# Nanobody substitutions against a DUF4440 domain-containing protein

The target was a DUF4440 domain-containing protein from a Verrucomicrobiota bacterium.

Target sequence: MTHSLQLRFAITLVVFAISPLSRGADSTMQANDEKPIRALIAAMSEAFAKLDAHAFSIVFHEDADFTNVWGMTAHGRKAIEEFHRPLLEGDGSGPIPSFKHAELKVMDTRIRFLRPDVASVDATWTQTGAVQNGHDMGVRKGLLMLIATKQGDDWGIAVMHNMDLPVTK

Starting nanobody sequence: EVQLVESGGGLVQAGGSLRLSCVASGIDFEDEAGAWYRQPPGNERDWVATIWFGRPFYADSVKGRFTVSRDNAKNTLYLQMNSLEPEDTATYYCWDDYNKIWGQGTLVTVSS

The predicted pose of the binder on its target:
């Protein structure tokens, strides 16, 4: 006489079908579009090294906005060129800094596509050799943030802001 | 032809006020840098004030006493000089950074 009563519970295994994330043409297009955006940033650095305010301005769209570390805003490509001309041409004996002998390095560039034709870019920069009021400004560090937009086949800067970072020396 | 013409200089007693004007012709003052310099008798030309994209800058010796401004409708850069001191005696020059030109100057004499 067998008195073994075993209660068997059927365990229903619920299998969740996990679909792999699709890596479509949008990811490939975004990866390809990083190159022209990085080229805009490189062109800005090259324009500063050549002391060429016009070359700097043409990386911006015609109606772009630029704001410097002092909160001064230039509206439009022409004003952006005119804003940067005394920085690149002056000697720094007055209140407008001179970058004529400065070295600018842009680092840690991070690109985020908000849409296929809109990207935010964050980077850090360092600068040495800027002169203001006849004095070396020392080591400068900052952030830049910009919004790049694609118009037709052409990427350009729509908005750029700079911000000084504290230099703890 | 691009020209800058200063006016408004003269003789004034210490503690007095003057307003200098610099009228540009052949160009438009806009957001470009405009400046005032001064040359005291027997001395080098010293920077006084600058306006650049609407932001004013001042030499320490004039801060709080002088005001630089621009009227784009009149194509004119101004220097309002208050609380004048004998040490402010100089020929005052307008400078346009875009065209790299000086005005002819206007003499300010501050008597004790």

All structures and binding effects described here were computed, and none was measured.

## CDR2 and the target's nonpolar surface

The first design made F53Y in the binder's CDR2 (numbering is sequential along each chain, not by an antibody scheme), and the result was a large predicted loss. In the starting design, F53 lay against target A74, A79, E82 and F83. With tyrosine there, the nanobody could not be placed reliably on the target. Tyrosine adds only a hydroxyl, so a likely explanation is that this largely nonpolar site had either no room or no hydrogen-bonding partner for it. The starting sequence remained the working design.

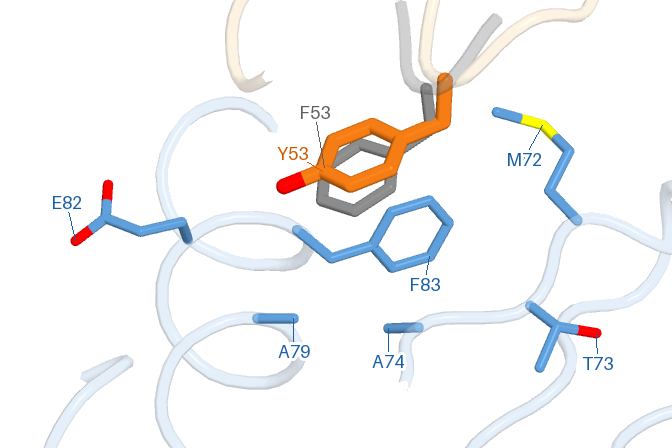
Binder F53Y is shown with the old side chain in gray, the new one in orange, and target residues including A74, A79, E82 and F83 in blue. Dashes in these pictures mark polar contacts in a single prediction; the text follows the consensus of the predictions, so the two can differ.

T50E, also in CDR2, was strongly disfavored by the calculation and was dropped. The binder's threonine had rested against P95 in a target loop, whereas the glutamate variant gave no trustworthy model of the complex. A proline ring offers nothing to compensate a negative charge, which may have made this a poor place for a longer, acidic side chain.

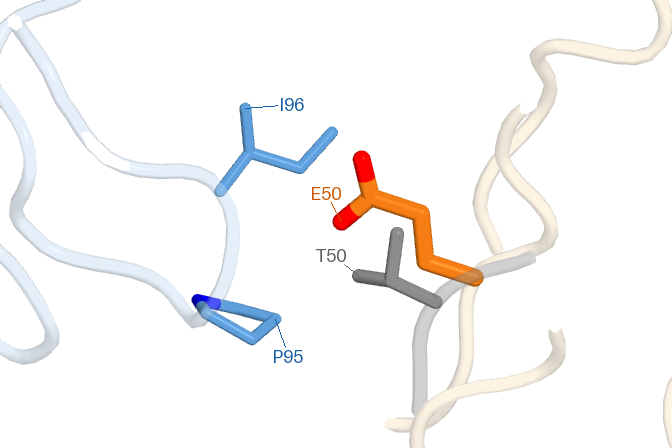
Binder T50E is shown beside target P95 and I96.

Pairing F53Y with the CDR3 substitution Y98H gave a design that underperformed badly in silico. Binder Y98 had lain along E82 and R85 of the target helix, near the site occupied by F53. The variant's binding geometry was too uncertain to assign new contacts. Since F53Y had already caused a large loss alone, the result showed only that histidine at position 98 did not rescue it. Neither substitution was kept.

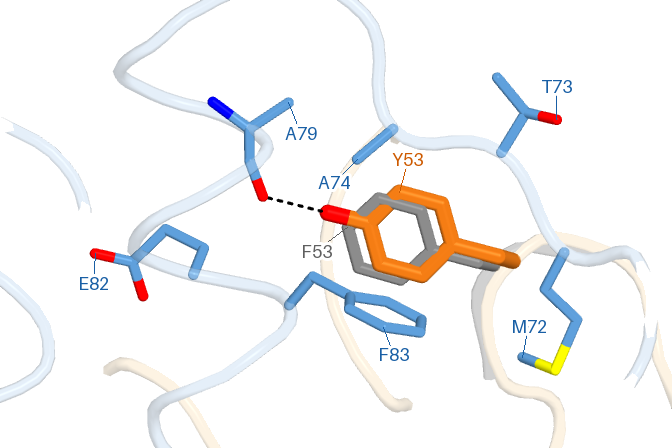
The binder's F53Y substitution is shown among target M72, T73, A74, A79, E82 and F83.

W52L/Y98F, again spanning CDR2 and CDR3, was predicted to be highly deleterious, leaving the working design unchanged. Binder W52 had sat at the center of the interface, reaching target W70, M72, F83, P86, L87 and I96. No dependable arrangement emerged for the variant. Leucine is hydrophobic but probably too small to cover the surface spanned by an indole ring. Position 98 lost its hydroxyl near target E82 and R85 at the same time, however, so the two effects could not be separated.

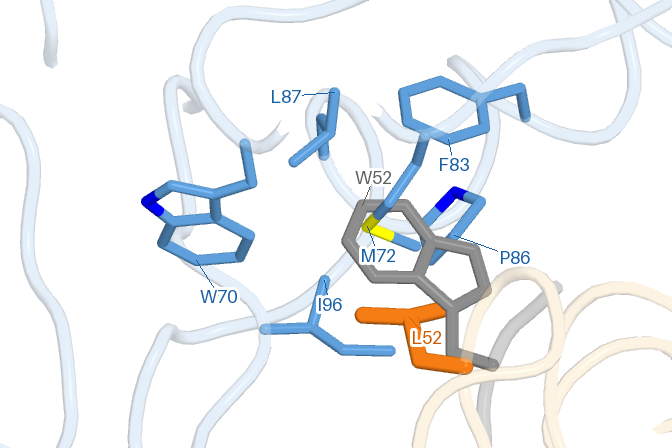
Binder W52L, laid onto the earlier design's pose, is shown with target W70, M72, F83, P86, L87 and I96.

## The edges of the CDR2 site and CDR3

With G54Q/Y98R, in CDR2 and CDR3, the modelled interface improved. Binder G54 had made no consistent contact, and the new glutamine just reached T73 on a target strand. R98 kept the tyrosine's contacts with target E82 and R85 and added a salt bridge to E82, although it also brought a positive charge close to R85. The salt bridge plausibly outweighed that repulsion, but neither substitution was tested alone. This became the working design.

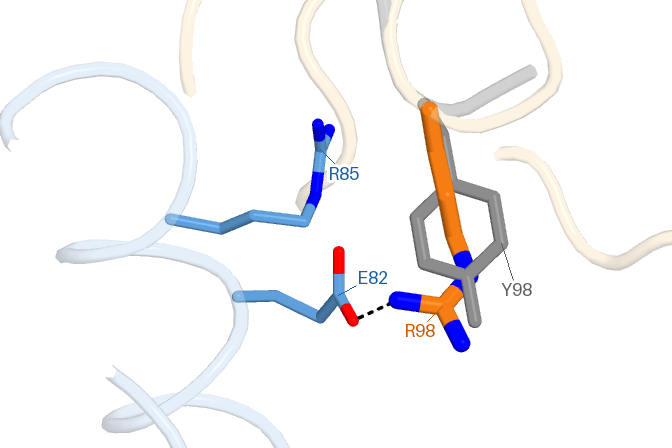
Binder Y98R is shown next to target E82 and R85.

E32Y/R55L, in CDR1 and CDR2, brought a large predicted loss and was not carried forward. Binder E32 had been near the like-charged target E82, and tyrosine replaced that pairing with a packing contact. L55 still touched target W70 and M72, as the arginine had. Binder W52 also recovered its contact with W70, which had lapsed in the working design. These changes looked harmless or helpful, so the contacts did not explain the result.

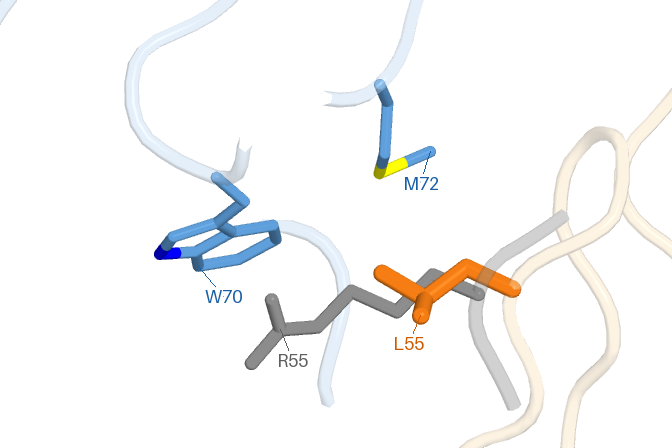
Binder R55L is shown with target W70 and M72.

The single substitution R55G was strongly disfavored by the calculation, so arginine stayed. Glycine removed the binder side chain that had lain across target W70 and M72, and the complex could no longer be modelled with confidence. The long hydrocarbon stem of arginine can serve as a packing surface for aromatic and sulfur-containing groups. Losing it may have been the cost here, perhaps along with greater flexibility in CDR2.

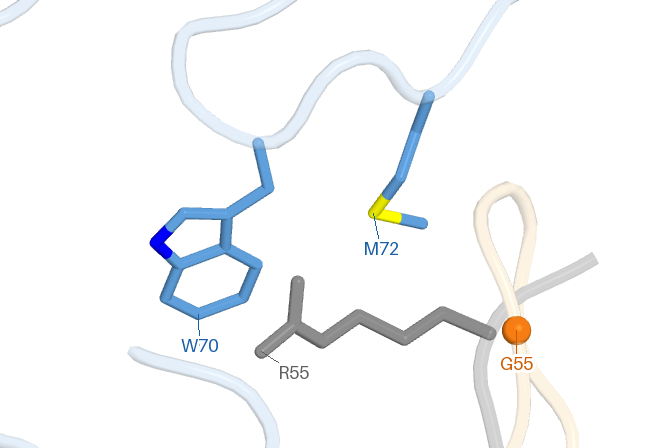
Binder R55G is superimposed on the earlier design's pose, beside target W70 and M72.

## CDR1 and the target helix

A design with A33V in CDR1 outperformed the working design in silico. The binder's alanine had only grazed target I96, while valine settled against both P86 in the helix and I96 in the loop that follows it. The contact between binder W52 and target W70 also returned. The two extra methyl groups probably filled a small nonpolar gap beside W52, which touched the same proline and isoleucine. A33V joined G54Q/Y98R in the working design.

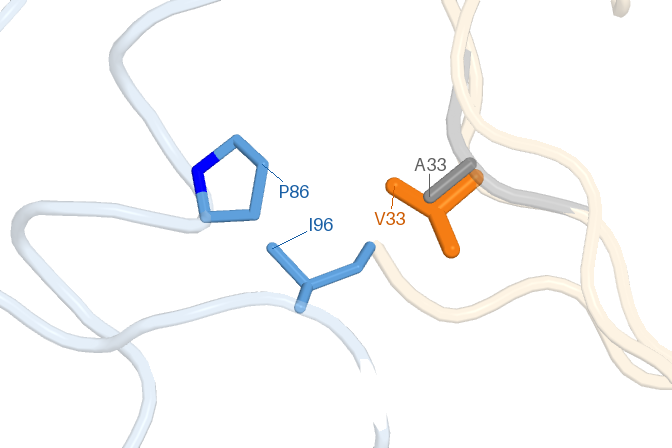
Binder A33V is shown with target P86 and I96.

The modelled interface deteriorated with D28S/V33F, both in CDR1. Binder D28 had brushed target K78, and serine made no lasting contact. F33 touched target P86 and I96, just as valine had. In CDR3, binder D97 gained a salt bridge with target R85, while binder K100 came close to that same positive charge. Phenylalanine may have been too bulky for a space that suited valine, although removing the acid near K78 could also have mattered. The working design retained D28 and V33.

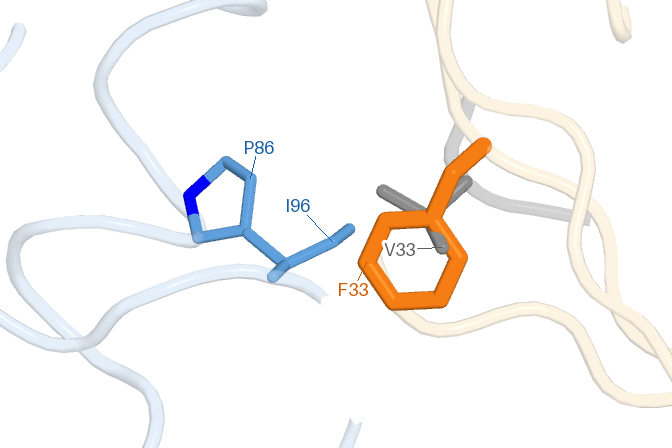
Binder V33F is shown against target P86 and I96.

D31L/E32V, at neighboring CDR1 positions, produced a predicted gain. Binder D31 had made only marginal contact with target A79 and E82, whereas leucine lay along K78, A79 and E82. Position 32 had no steady target contact in this background, either as glutamate or as valine. Leucine probably suited the helix because lysine and glutamate present hydrocarbon stems as well as charged tips. Removing two acids from the vicinity of E82 may also have helped, so the gain could not be assigned to L31 alone. Both substitutions entered the working design.

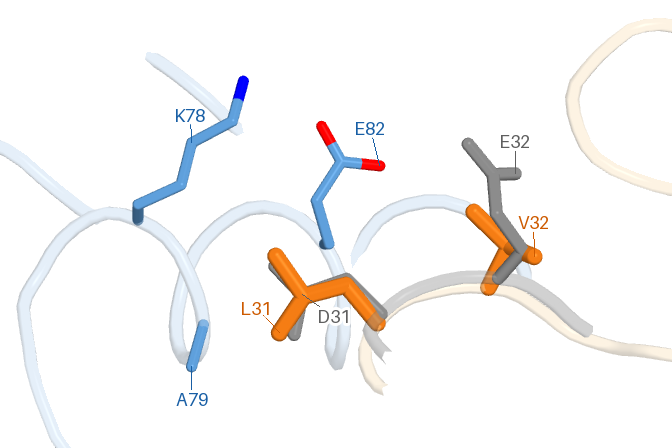
Binder D31L/E32V is shown alongside target K78, A79 and E82.

## Around target W70 and P95

F57A/R98F, in CDR2 and CDR3, was predicted to be strongly deleterious and was set aside. Binder F57 had spanned target W70 and P95, but alanine reached only P95. F98 stayed against target R85 while losing both the packing and the salt bridge with E82. A new contact between binder W52 and target P97 evidently did not compensate. Contacts were lost in two separate parts of the interface, and either loss could have driven the outcome.

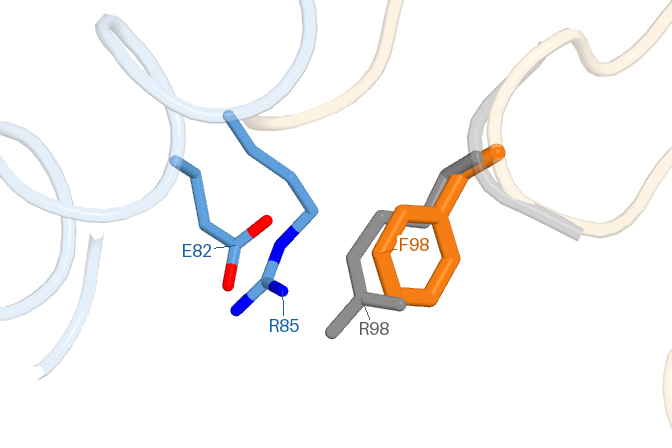
Binder R98F is shown beside target E82 and R85.

The CDR2 pair W52F/F57V underperformed the working design by a wide margin in silico. Binder W52 had covered the central nonpolar patch, and both it and F57 had touched target W70, with F57 extending to P95. With smaller residues at both positions, no reliable placement of the nanobody was found. Together with the earlier designs containing W52L and F57A, this suggested that the site needed large aromatic surfaces and that hydrophobicity alone was insufficient. W52 and F57 were retained.

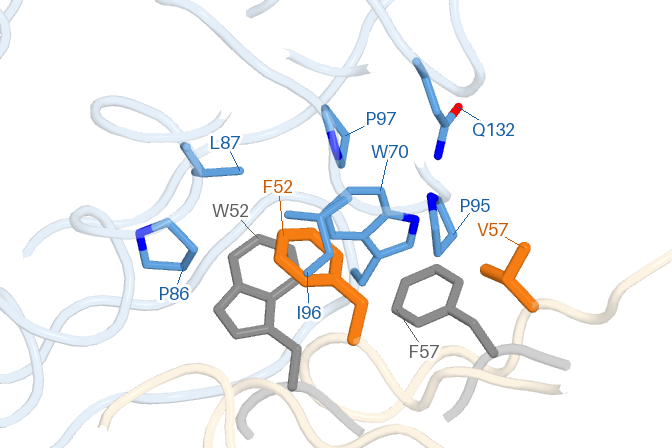
Binder W52F/F57V is shown with target residues including W70, P86, L87, P95 and I96.

R55K in CDR2 was predicted to be roughly neutral. The binder's lysine lay against target W70 and M72 just as arginine had, which implied that the guanidinium group was dispensable in this background. Given the large losses with glycine and with the leucine-containing pair, the position seemed to prefer a long, positively charged side chain, though length and charge were not tested separately. The working design kept R55.

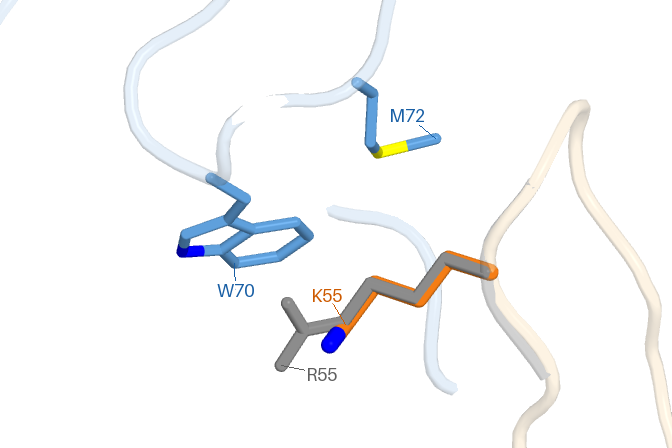
Binder R55K is shown next to target W70 and M72.

## The helix face around target E82

With L31T/F53Y, in CDR1 and CDR2, the modelled interface deteriorated sharply. Binder T31 kept none of leucine's contacts with target K78, A79 and E82. Y53 still touched target A74 and F83, but it now met M72 and no longer reached A79 or E82. A hydrogen bond that binder Q54 made to target T73 in the working design was also lost. Both substituted positions had thus given up contact with the same stretch of helix, a plausible cause that agreed with the earlier F53Y results. The pair was discarded.

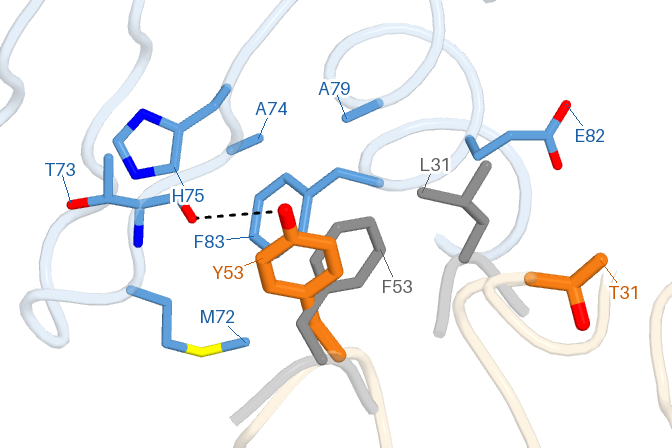
Binder L31T/F53Y is shown with target residues including M72, T73, A74, A79, E82 and F83.

L31S/R98T, in CDR1 and CDR3, was heavily disfavored by the calculation and was not adopted. Binder S31 still touched target E82 but lost leucine's contacts with K78 and A79. T98 only skimmed target E82 and R85, and the salt bridge was gone. Both replacements were short and polar, and they probably lacked the reach to cover the helix, although their shares of the loss were unresolved.

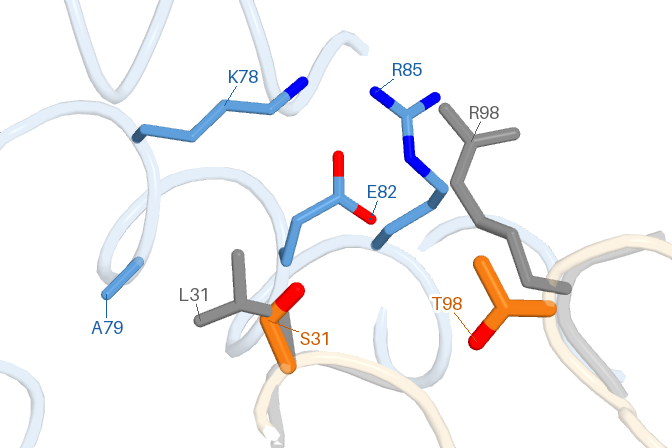
Binder L31S/R98T is shown with target K78, A79, E82 and R85.

## The interface as a whole

The best design overall carried D31L/E32V/A33V/G54Q/Y98R. It far outperformed the starting nanobody in silico, and its interface was predicted with confidence.

Final nanobody sequence: EVQLVESGGGLVQAGGSLRLSCVASGIDFELVVGAWYRQPPGNERDWVATIWFQRPFYADSVKGRFTVSRDNAKNTLYLQMNSLEPEDTATYYCWDDRNKIWGQGTLVTVSS

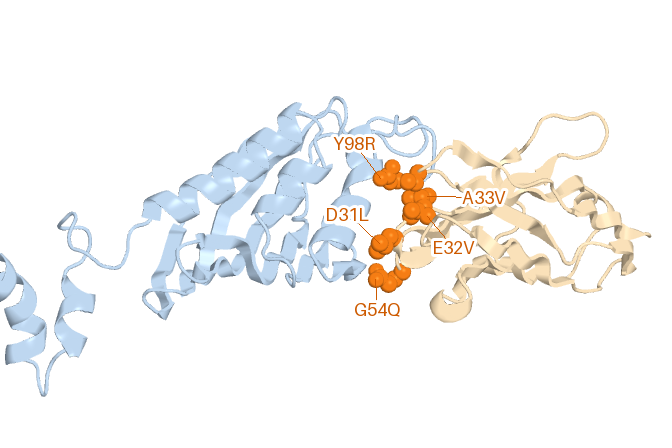
The whole final complex is shown with the target in pale blue, the binder in pale orange, and the side chains that differ from the start as orange spheres.

The predictions favored a binder built around an aromatic CDR2. Binder W52 covered target W70, M72, F83, P86, L87 and I96, F53 occupied the site formed by A74, A79, E82 and F83, and F57 spanned W70 and P95. The case for phenylalanine at 53 was the most direct, because W52 and F57 were changed only in combinations. Binder T50 and framework W47 also met target P95, although W47 was never varied. Beside this core, position 55 did about equally well with arginine or lysine against target W70 and M72.

Around the core, the calculation favored medium-sized aliphatic side chains in CDR1, with valine at 33 against target P86 and I96, and leucine at 31 along K78, A79 and E82. It also favored arginine at 98, paired with target E82, and glutamine at 54, which in the final model hydrogen-bonded to target T73, including its backbone. Only A33V was isolated as a predicted gain, since L31 arrived with V32, and Q54 with R98.

The clearest things to avoid, according to the predictions, were a tyrosine hydroxyl at binder position 53, glutamate at 50 and glycine at 55. Designs with paired substitutions further argued against smaller residues at 52 or 57, leucine at 55 together with tyrosine at 32, a bulky ring at 33, short polar residues at 31, and giving up the salt bridge from position 98 to target E82.